Interviewer: The target is small ribosomal subunit protein bS20 from Parachlamydiales: MAKDKAGDKKAPVRRPQAQKRDIQNKKRRLINKSFLSSLRTTLKQFAAAVEKGDKEAITASLKESYSMLDKGAKRGILKLNAASRKKSRLTAQASAKLA

The starting nanobody, numbered sequentially along its chain, is: QVQLQESGGGLVQAGDSLRLSCTTSGSLSSDYDTGWFRQAPGEEREFGASINNSGYPYYADSVKGRFTISRDNAKNTVYLQMNSLKAEDTAVYYCAALEIPRSKRGPVLLYWGQGTQVTVSS

Backbone model:
Amino acid sequence: MAKDKAGDKKAPVRRPQAQKRDIQNKKRRLINKSFLSSLRTTLKQFAAAVEKGDKEAITASLKESYSMLDKGAKRGILKLNAASRKKSRLTAQASAKLA
Amino acid sequence: QVQLQESGGGLVQAGDSLRLSCTTSGSLSSDYDTGWFRQAPGEEREFGASINNSGYPYYADSVKGRFTISRDNAKNTVYLQMNSLKAEDTAVYYCAALEIPRSKRGPVLLYWGQGTQVTVSS
Repeated sequence: MAKDKAGDKKAPVRRPQAQKRDIQNKKRRLINKSFLSSLRTTLKQFAAAVEKGDKEAITASLKESYSMLDKGAKRGILKLNAASRKKSRLTAQASAKLA
Repeated sequence: QVQLQESGGGLVQAGDSLRLSCTTSGSLSSDYDTGWFRQAPGEEREFGASINNSGYPYYADSVKGRFTISRDNAKNTVYLQMNSLKAEDTAVYYCAALEIPRSKRGPVLLYWGQGTQVTVSS
């Protein structure tokens, strides 16, 4: 019954600070989405290099994948455990072909 | 610069367990993975298991569930616990380390140990 008093008023016109925060949140989400798309592309390039046995391509894409996974974890886009598990999987696949 | 030394191999019976150790001397970058490969007579060297510097393991299907890899960073040692050994596990087991450079220009370096023989009799 208290809802009529405390929180039921018509929403006021948003203050400039609230609108600014909303814009910044949308920008952050777009940056994260773009990062994840680039990561997916890099991981696909790695998988293709491994399938071909192209040692130079494996090495190059492994380095890029590691860099992106570390950045994703540092930025909070990826959980630390997920990034570490993916790195271990990539390294195992690369080692099998580089041997 | 980096040397890997395996130990713990030997002759055992099917169903037995063995624990292999791989001690690293020298300096590795913070981005590396250590693992085990094996080579049976007349066959190519085959991936078994690996563990990264954060402690996350990865296993080949042929050993998953029977082998456990672990790391003791204070001793610079990686262990491979091999349970329920089978005759087909007979091989020379090689420790390997893959060092990933922080710079995209640096080389990816792969280091090998000398190998330790594991023989599983039936």

Designer: Every structure and binding effect here is computed, not measured.

Interviewer: Characterise the binding outcome of Y56F with I100V.

Designer: Predicted binding is unchanged, so the starting design remains the current lead. In CDR2, losing the hydroxyl costs position 56 its hydrogen bond to target N81. Its contacts with R85 and S88 also go, though the ring still rests against N81 and S84. In CDR3, valine keeps target L62 and Y66 and adds K63. Elsewhere, binder D33 gains a hydrogen bond to target S88, so gains and losses may cancel.

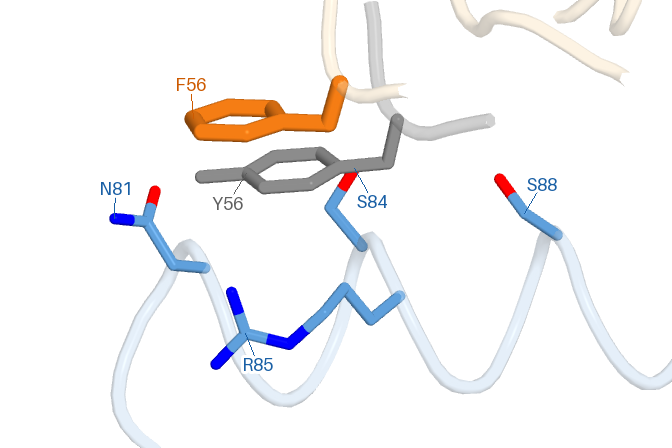
Y56F beside target N81, S84, R85 and S88, with the old side chain gray, the new one orange and target residues blue. Dashes in these pictures mark polar contacts in a single prediction; some don't hold up in repeat predictions, and the text doesn't count them.

Interviewer: Does I100V with L110R bind better or worse than the current lead?

Designer: Better, by prediction, and this mutant becomes the lead. Valine again touches target L62, K63 and Y66. At CDR3 position 110, leucine lay against target L98, whereas arginine hydrogen-bonds to the side chain and backbone of target S95. The binder's own L98 picks up the contact with target L98. The new hydrogen bonds may help, but neither substitution is tested alone.

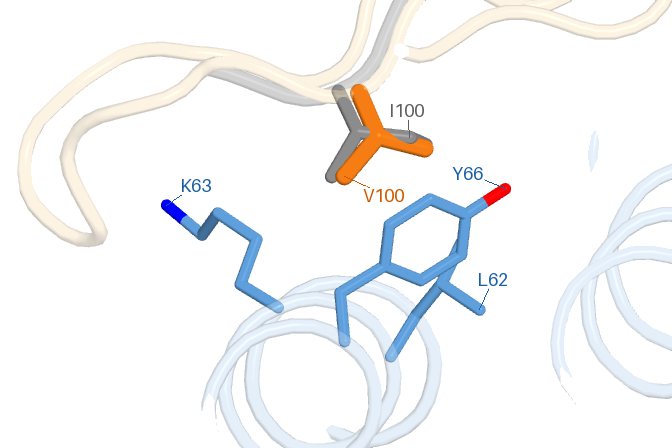
I100V beside target L62, K63 and Y66.

Interviewer: Do Y58N and R110Y improve affinity?

Designer: No, predicted affinity is steady, and the lead stays. In CDR2, asparagine gives up tyrosine's contact with target A92, keeps R89 and hydrogen-bonds to S88. Tyrosine at 110 makes the opposite trade, exchanging hydrogen bonds to target S95 for packing against S95 and L98. Both sites seem to accept more than one chemistry.

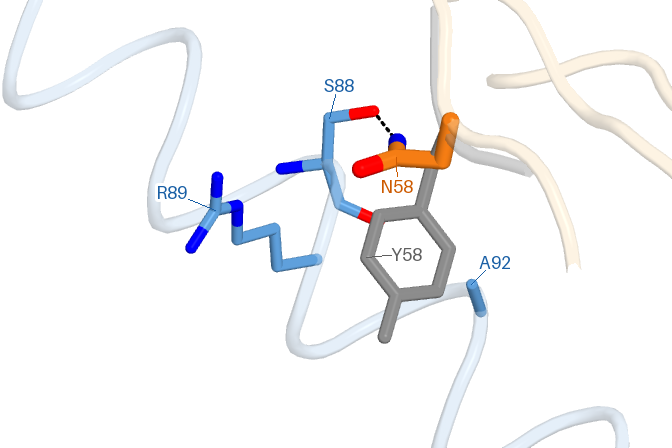
Y58N with target S88, R89 and A92.

Interviewer: Do L98I and V100I make the binder less effective?

Designer: Yes, far less effective in the prediction, so both are dropped. In the lead, these CDR3 residues cover two patches: binder L98 meets target T91, S95 and L98, while V100 meets L62, K63 and Y66. The mutant has no reliable docked arrangement. The contacts don't explain such a large loss from conservative changes, especially as the starting design had I100.

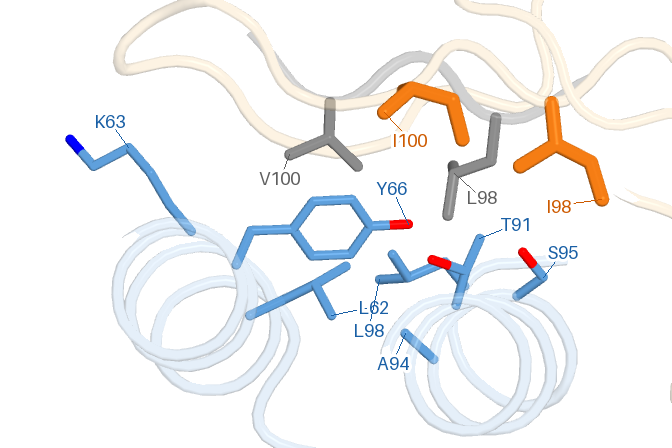
L98I and V100I among target L62, K63, Y66, T91, A94, S95 and L98.

Interviewer: What is the binding outcome of D33V with K104R?

Designer: Unchanged predicted binding, and neither is kept. In CDR1, valine touches target T91 just as aspartate did. In CDR3, arginine preserves lysine's salt bridge to target E64 and backbone hydrogen bond to K63. It adds a hydrogen bond to S67 but also approaches the target's positive K71, which may offset that gain.

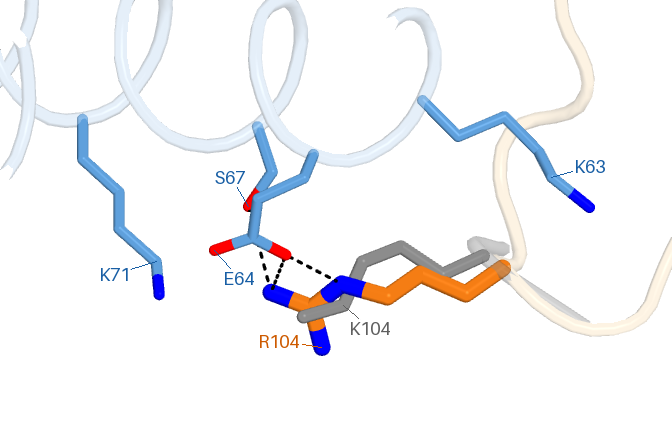
K104R near target K63, E64, S67 and K71.

Interviewer: Tell me whether D31A with S103D leaves binding better or worse.

Designer: Worse, as modelled, so the lead stands. Binder D31, in CDR1, lies against target Y66 and forms a salt bridge with K87, despite the negative D70 nearby. Binder S103, in CDR3, only grazes target K63. The mutant cannot be placed with confidence. Removing the salt bridge is a plausible cause, though the new charge at 103 could also contribute.

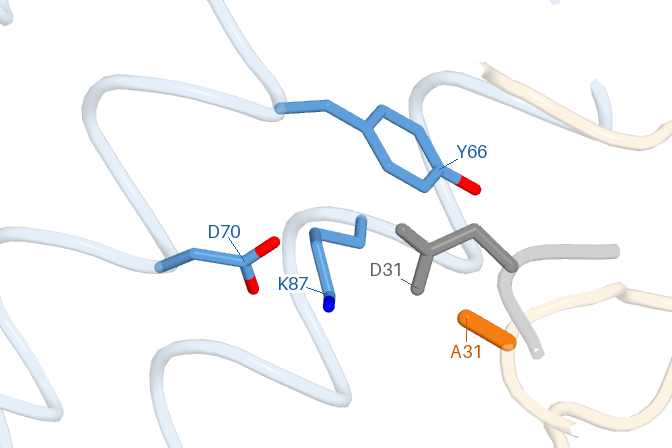
D31A with target Y66, D70 and K87.

Interviewer: Does affinity improve with Y56F and Y58E?

Designer: Yes, predicted affinity improves, and this is the new lead. Glutamate keeps tyrosine's contacts with target R89 and A92, adds S88 and forms a salt bridge with R89. Phenylalanine retains target N81, S84 and the backbone bond to S88, and adds R85. Binder N52 and S54 also gain hydrogen bonds to target S84. Since Y56F brought no gain in its earlier pairing, I suspect the charge match at 58 matters more.

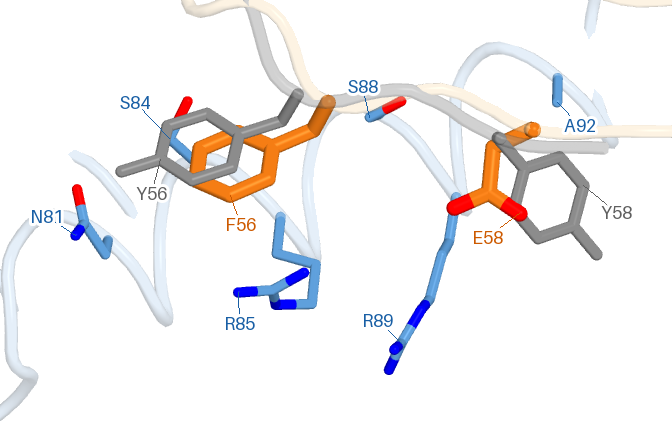
Y56F and Y58E along target N81, S84, R85, S88, R89 and A92.

Interviewer: Is the binder less effective with K104R and G106L?

Designer: Yes, predicted binding is far weaker, and both are discarded. In the lead, these CDR3 residues each make a backbone hydrogen bond to target K63, and K104 pairs with E64. The model finds no convincing fit for the mutant. K104R was tolerated earlier, which casts suspicion on leucine at 106 or on the combination, but the contacts give no mechanism.

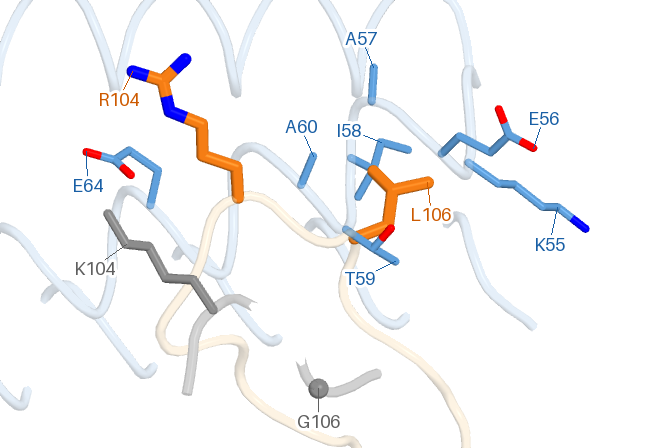
K104R and G106L laid onto the earlier design's pose, with target residues K55 through A60 and E64.

Interviewer: Characterise the outcome of D33S with R110M.

Designer: Improved predicted binding, so both carry forward into a new lead. Serine keeps the contact with target T91 while shedding a charge that had no salt-bridge partner there. Methionine gives up arginine's hydrogen bond to target S95 but lies across S95, L98 and A99. A flexible, nonpolar chain plausibly suits that largely hydrophobic helix end. Binder L98 also shifts from target L98 to A94. The credit can't be divided between the substitutions.

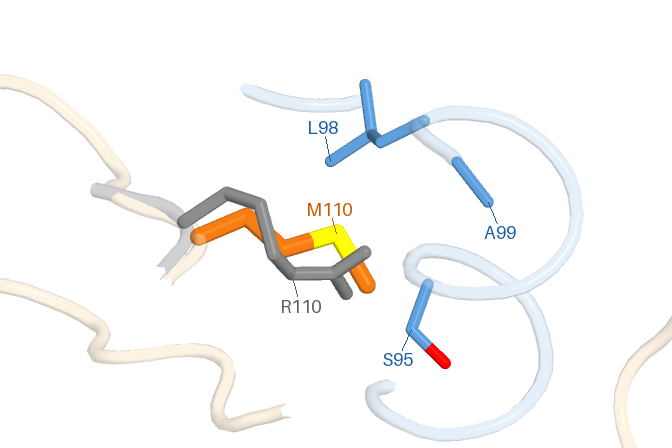
R110M against target S95, L98 and A99.

Interviewer: Is L98I with M110L better or worse than the current lead?

Designer: Neither; predicted binding looks about equal, and the lead stays. Binder I98 keeps target T91 and S95 but loses A94. Leucine at 110 reaches only target L98, and binder S33 loses T91. The thinner packing carries no clear cost, so methionine's extra reach may be dispensable.

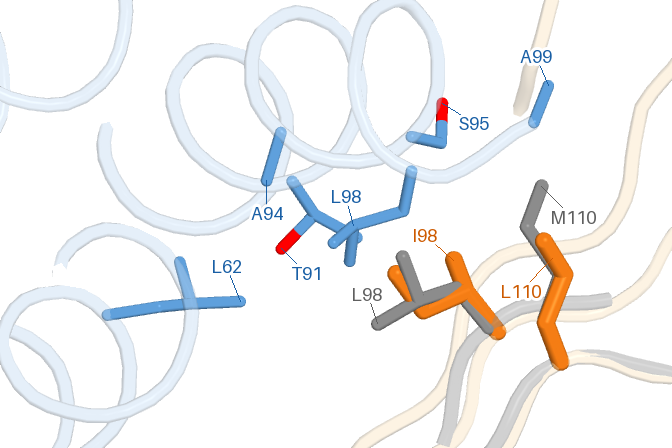
L98I and M110L with target L62, T91, A94, S95, L98 and A99.

Interviewer: Do V100I and G106S raise affinity?

Designer: No, computed affinity holds steady, so neither is adopted. Isoleucine keeps target L62 and Y66 but loses K63, and binder N52 loses a hydrogen bond to target S84. Serine preserves glycine's backbone bond to target K63, an interaction that needs no particular side chain.

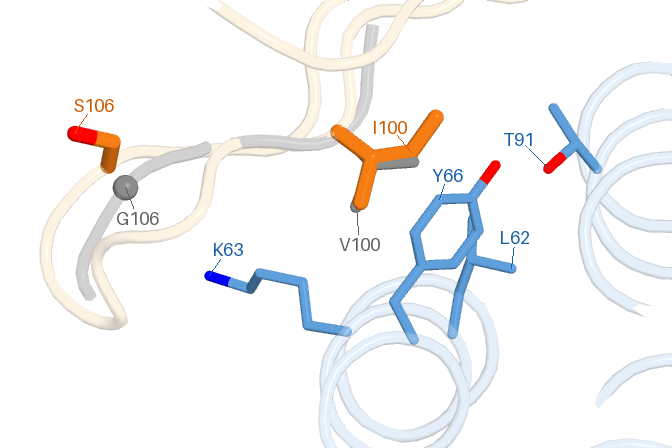
V100I and G106S with target L62, K63, Y66 and T91.

Interviewer: Do S103T and G106R render the binder less effective?

Designer: No, it is predicted to be equally effective, and the lead is unchanged. Threonine, like serine, only brushes target K63. Arginine keeps the backbone bond to K63, although binder K104 loses its salt bridge to target E64. Since arginine fits at 106, size alone is unlikely to explain the leucine mutant's result.

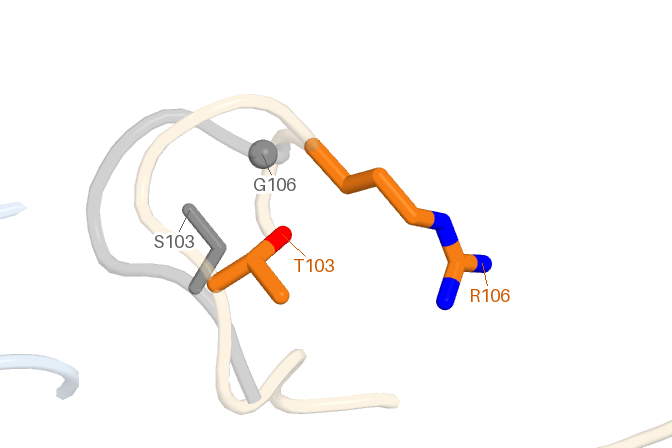
S103T and G106R, with no target residue close enough to be drawn.

Interviewer: How would you characterise V100F with P101E?

Designer: Impaired predicted binding, so both are set aside. Phenylalanine touches the same target residues as valine: L62, K63 and Y66. Proline rested against target K63, but glutamate finds no lasting partner. Binder K104 also loses both its backbone bond to target K63 and its salt bridge to E64. Losing proline's rigidity or accommodating a larger ring may displace this part of CDR3.

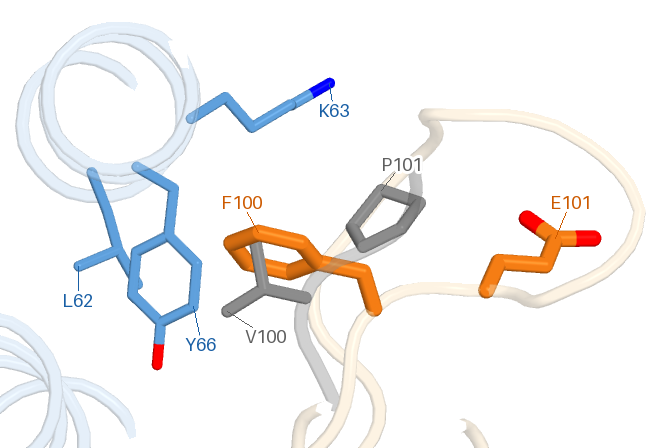
V100F and P101E beside target L62, K63 and Y66.

Interviewer: Does L98I with K104R come out better or worse?

Designer: Neither; modelled binding is about equal, and the lead holds. Isoleucine again keeps target T91 and S95 and loses A94, while binder S33 loses T91. Arginine maintains the links to target K63 and E64. Both substitutions appeared in mutants that fared very badly, so their effects seem to depend on the surrounding sequence.

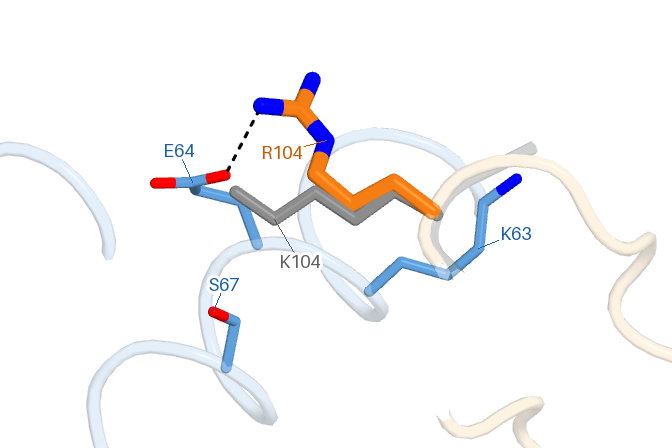
K104R near target K63, E64 and S67.

Interviewer: Is affinity improved by E58L and V100I?

Designer: No, predicted affinity drops sharply, and neither is kept. Leucine still touches target S88 and R89 but loses A92 and the salt bridge to R89. Binder N52 loses its contact with target S88 and its bond to the S84 backbone. Isoleucine again loses target K63. Because V100I was tolerated on this lead alongside G106S, E58L is the likelier cause, perhaps by loosening CDR2 as well as removing the charge pair.

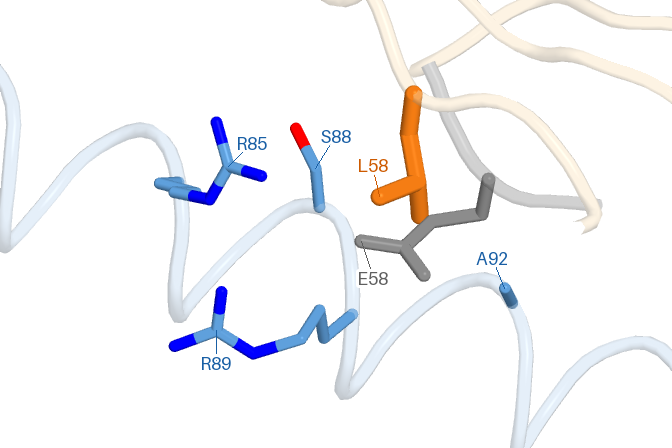
E58L with target R85, S88, R89 and A92.

Interviewer: Do D31L and F56H make it a less effective binder?

Designer: Yes, much less effective by prediction, so the lead stays. Leucine cannot reproduce aspartate's salt bridge to target K87. Histidine puts a smaller, more polar ring where phenylalanine lay against target N81, S84 and R85. No trustworthy complex emerges, so either could be responsible, though both mutants that remove D31 fare poorly.

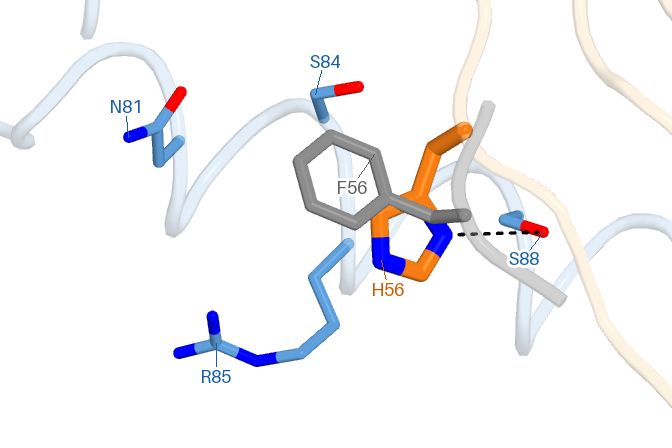
F56H beside target N81, S84, R85 and S88.

Interviewer: Which design is best overall?

Designer: The one carrying D33S, Y56F, Y58E, I100V and L110M. It is predicted to bind far better than the start, with a confidently modelled interface.

Its sequence is: QVQLQESGGGLVQAGDSLRLSCTTSGSLSSDYSTGWFRQAPGEEREFGASINNSGFPEYADSVKGRFTISRDNAKNTVYLQMNSLKAEDTAVYYCAALEVPRSKRGPVLMYWGQGTQVTVSS

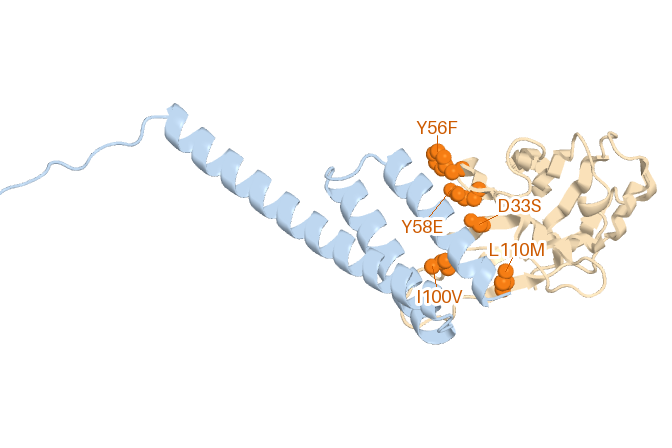
The final complex, with the target pale blue, the binder pale orange and side chains that differ from the start as orange spheres.

Interviewer: What does this target want from a binder?

Designer: The predictions favor acidic residues facing two of its positive charges: binder E58 opposite target R89, and D31 opposite K87. They favor tyrosine or phenylalanine at 56, against target N81 and S84, with polar N52 and S54 bonding to S84.

Much of the rest is nonpolar. Valine at 100 suits target L62, K63 and Y66, and leucine or isoleucine at 98 suits T91 and S95. Methionine or leucine at 110, with framework F37, F47 and W112, covers the target's helix end from A92 to A99. Serine works at 33, facing target T91. CDR3 also holds target K63 through backbone bonds from 104 and 106, while lysine or arginine at 104 can pair with E64.

The predictions argue against leucine at 58 or 106, removing D31, and combining V100F with P101E. Histidine at 56 and aspartate at 103 are also suspect, and isoleucine at both 98 and 100 fares very badly. Each warning comes from paired substitutions, so blame on any single residue remains an inference.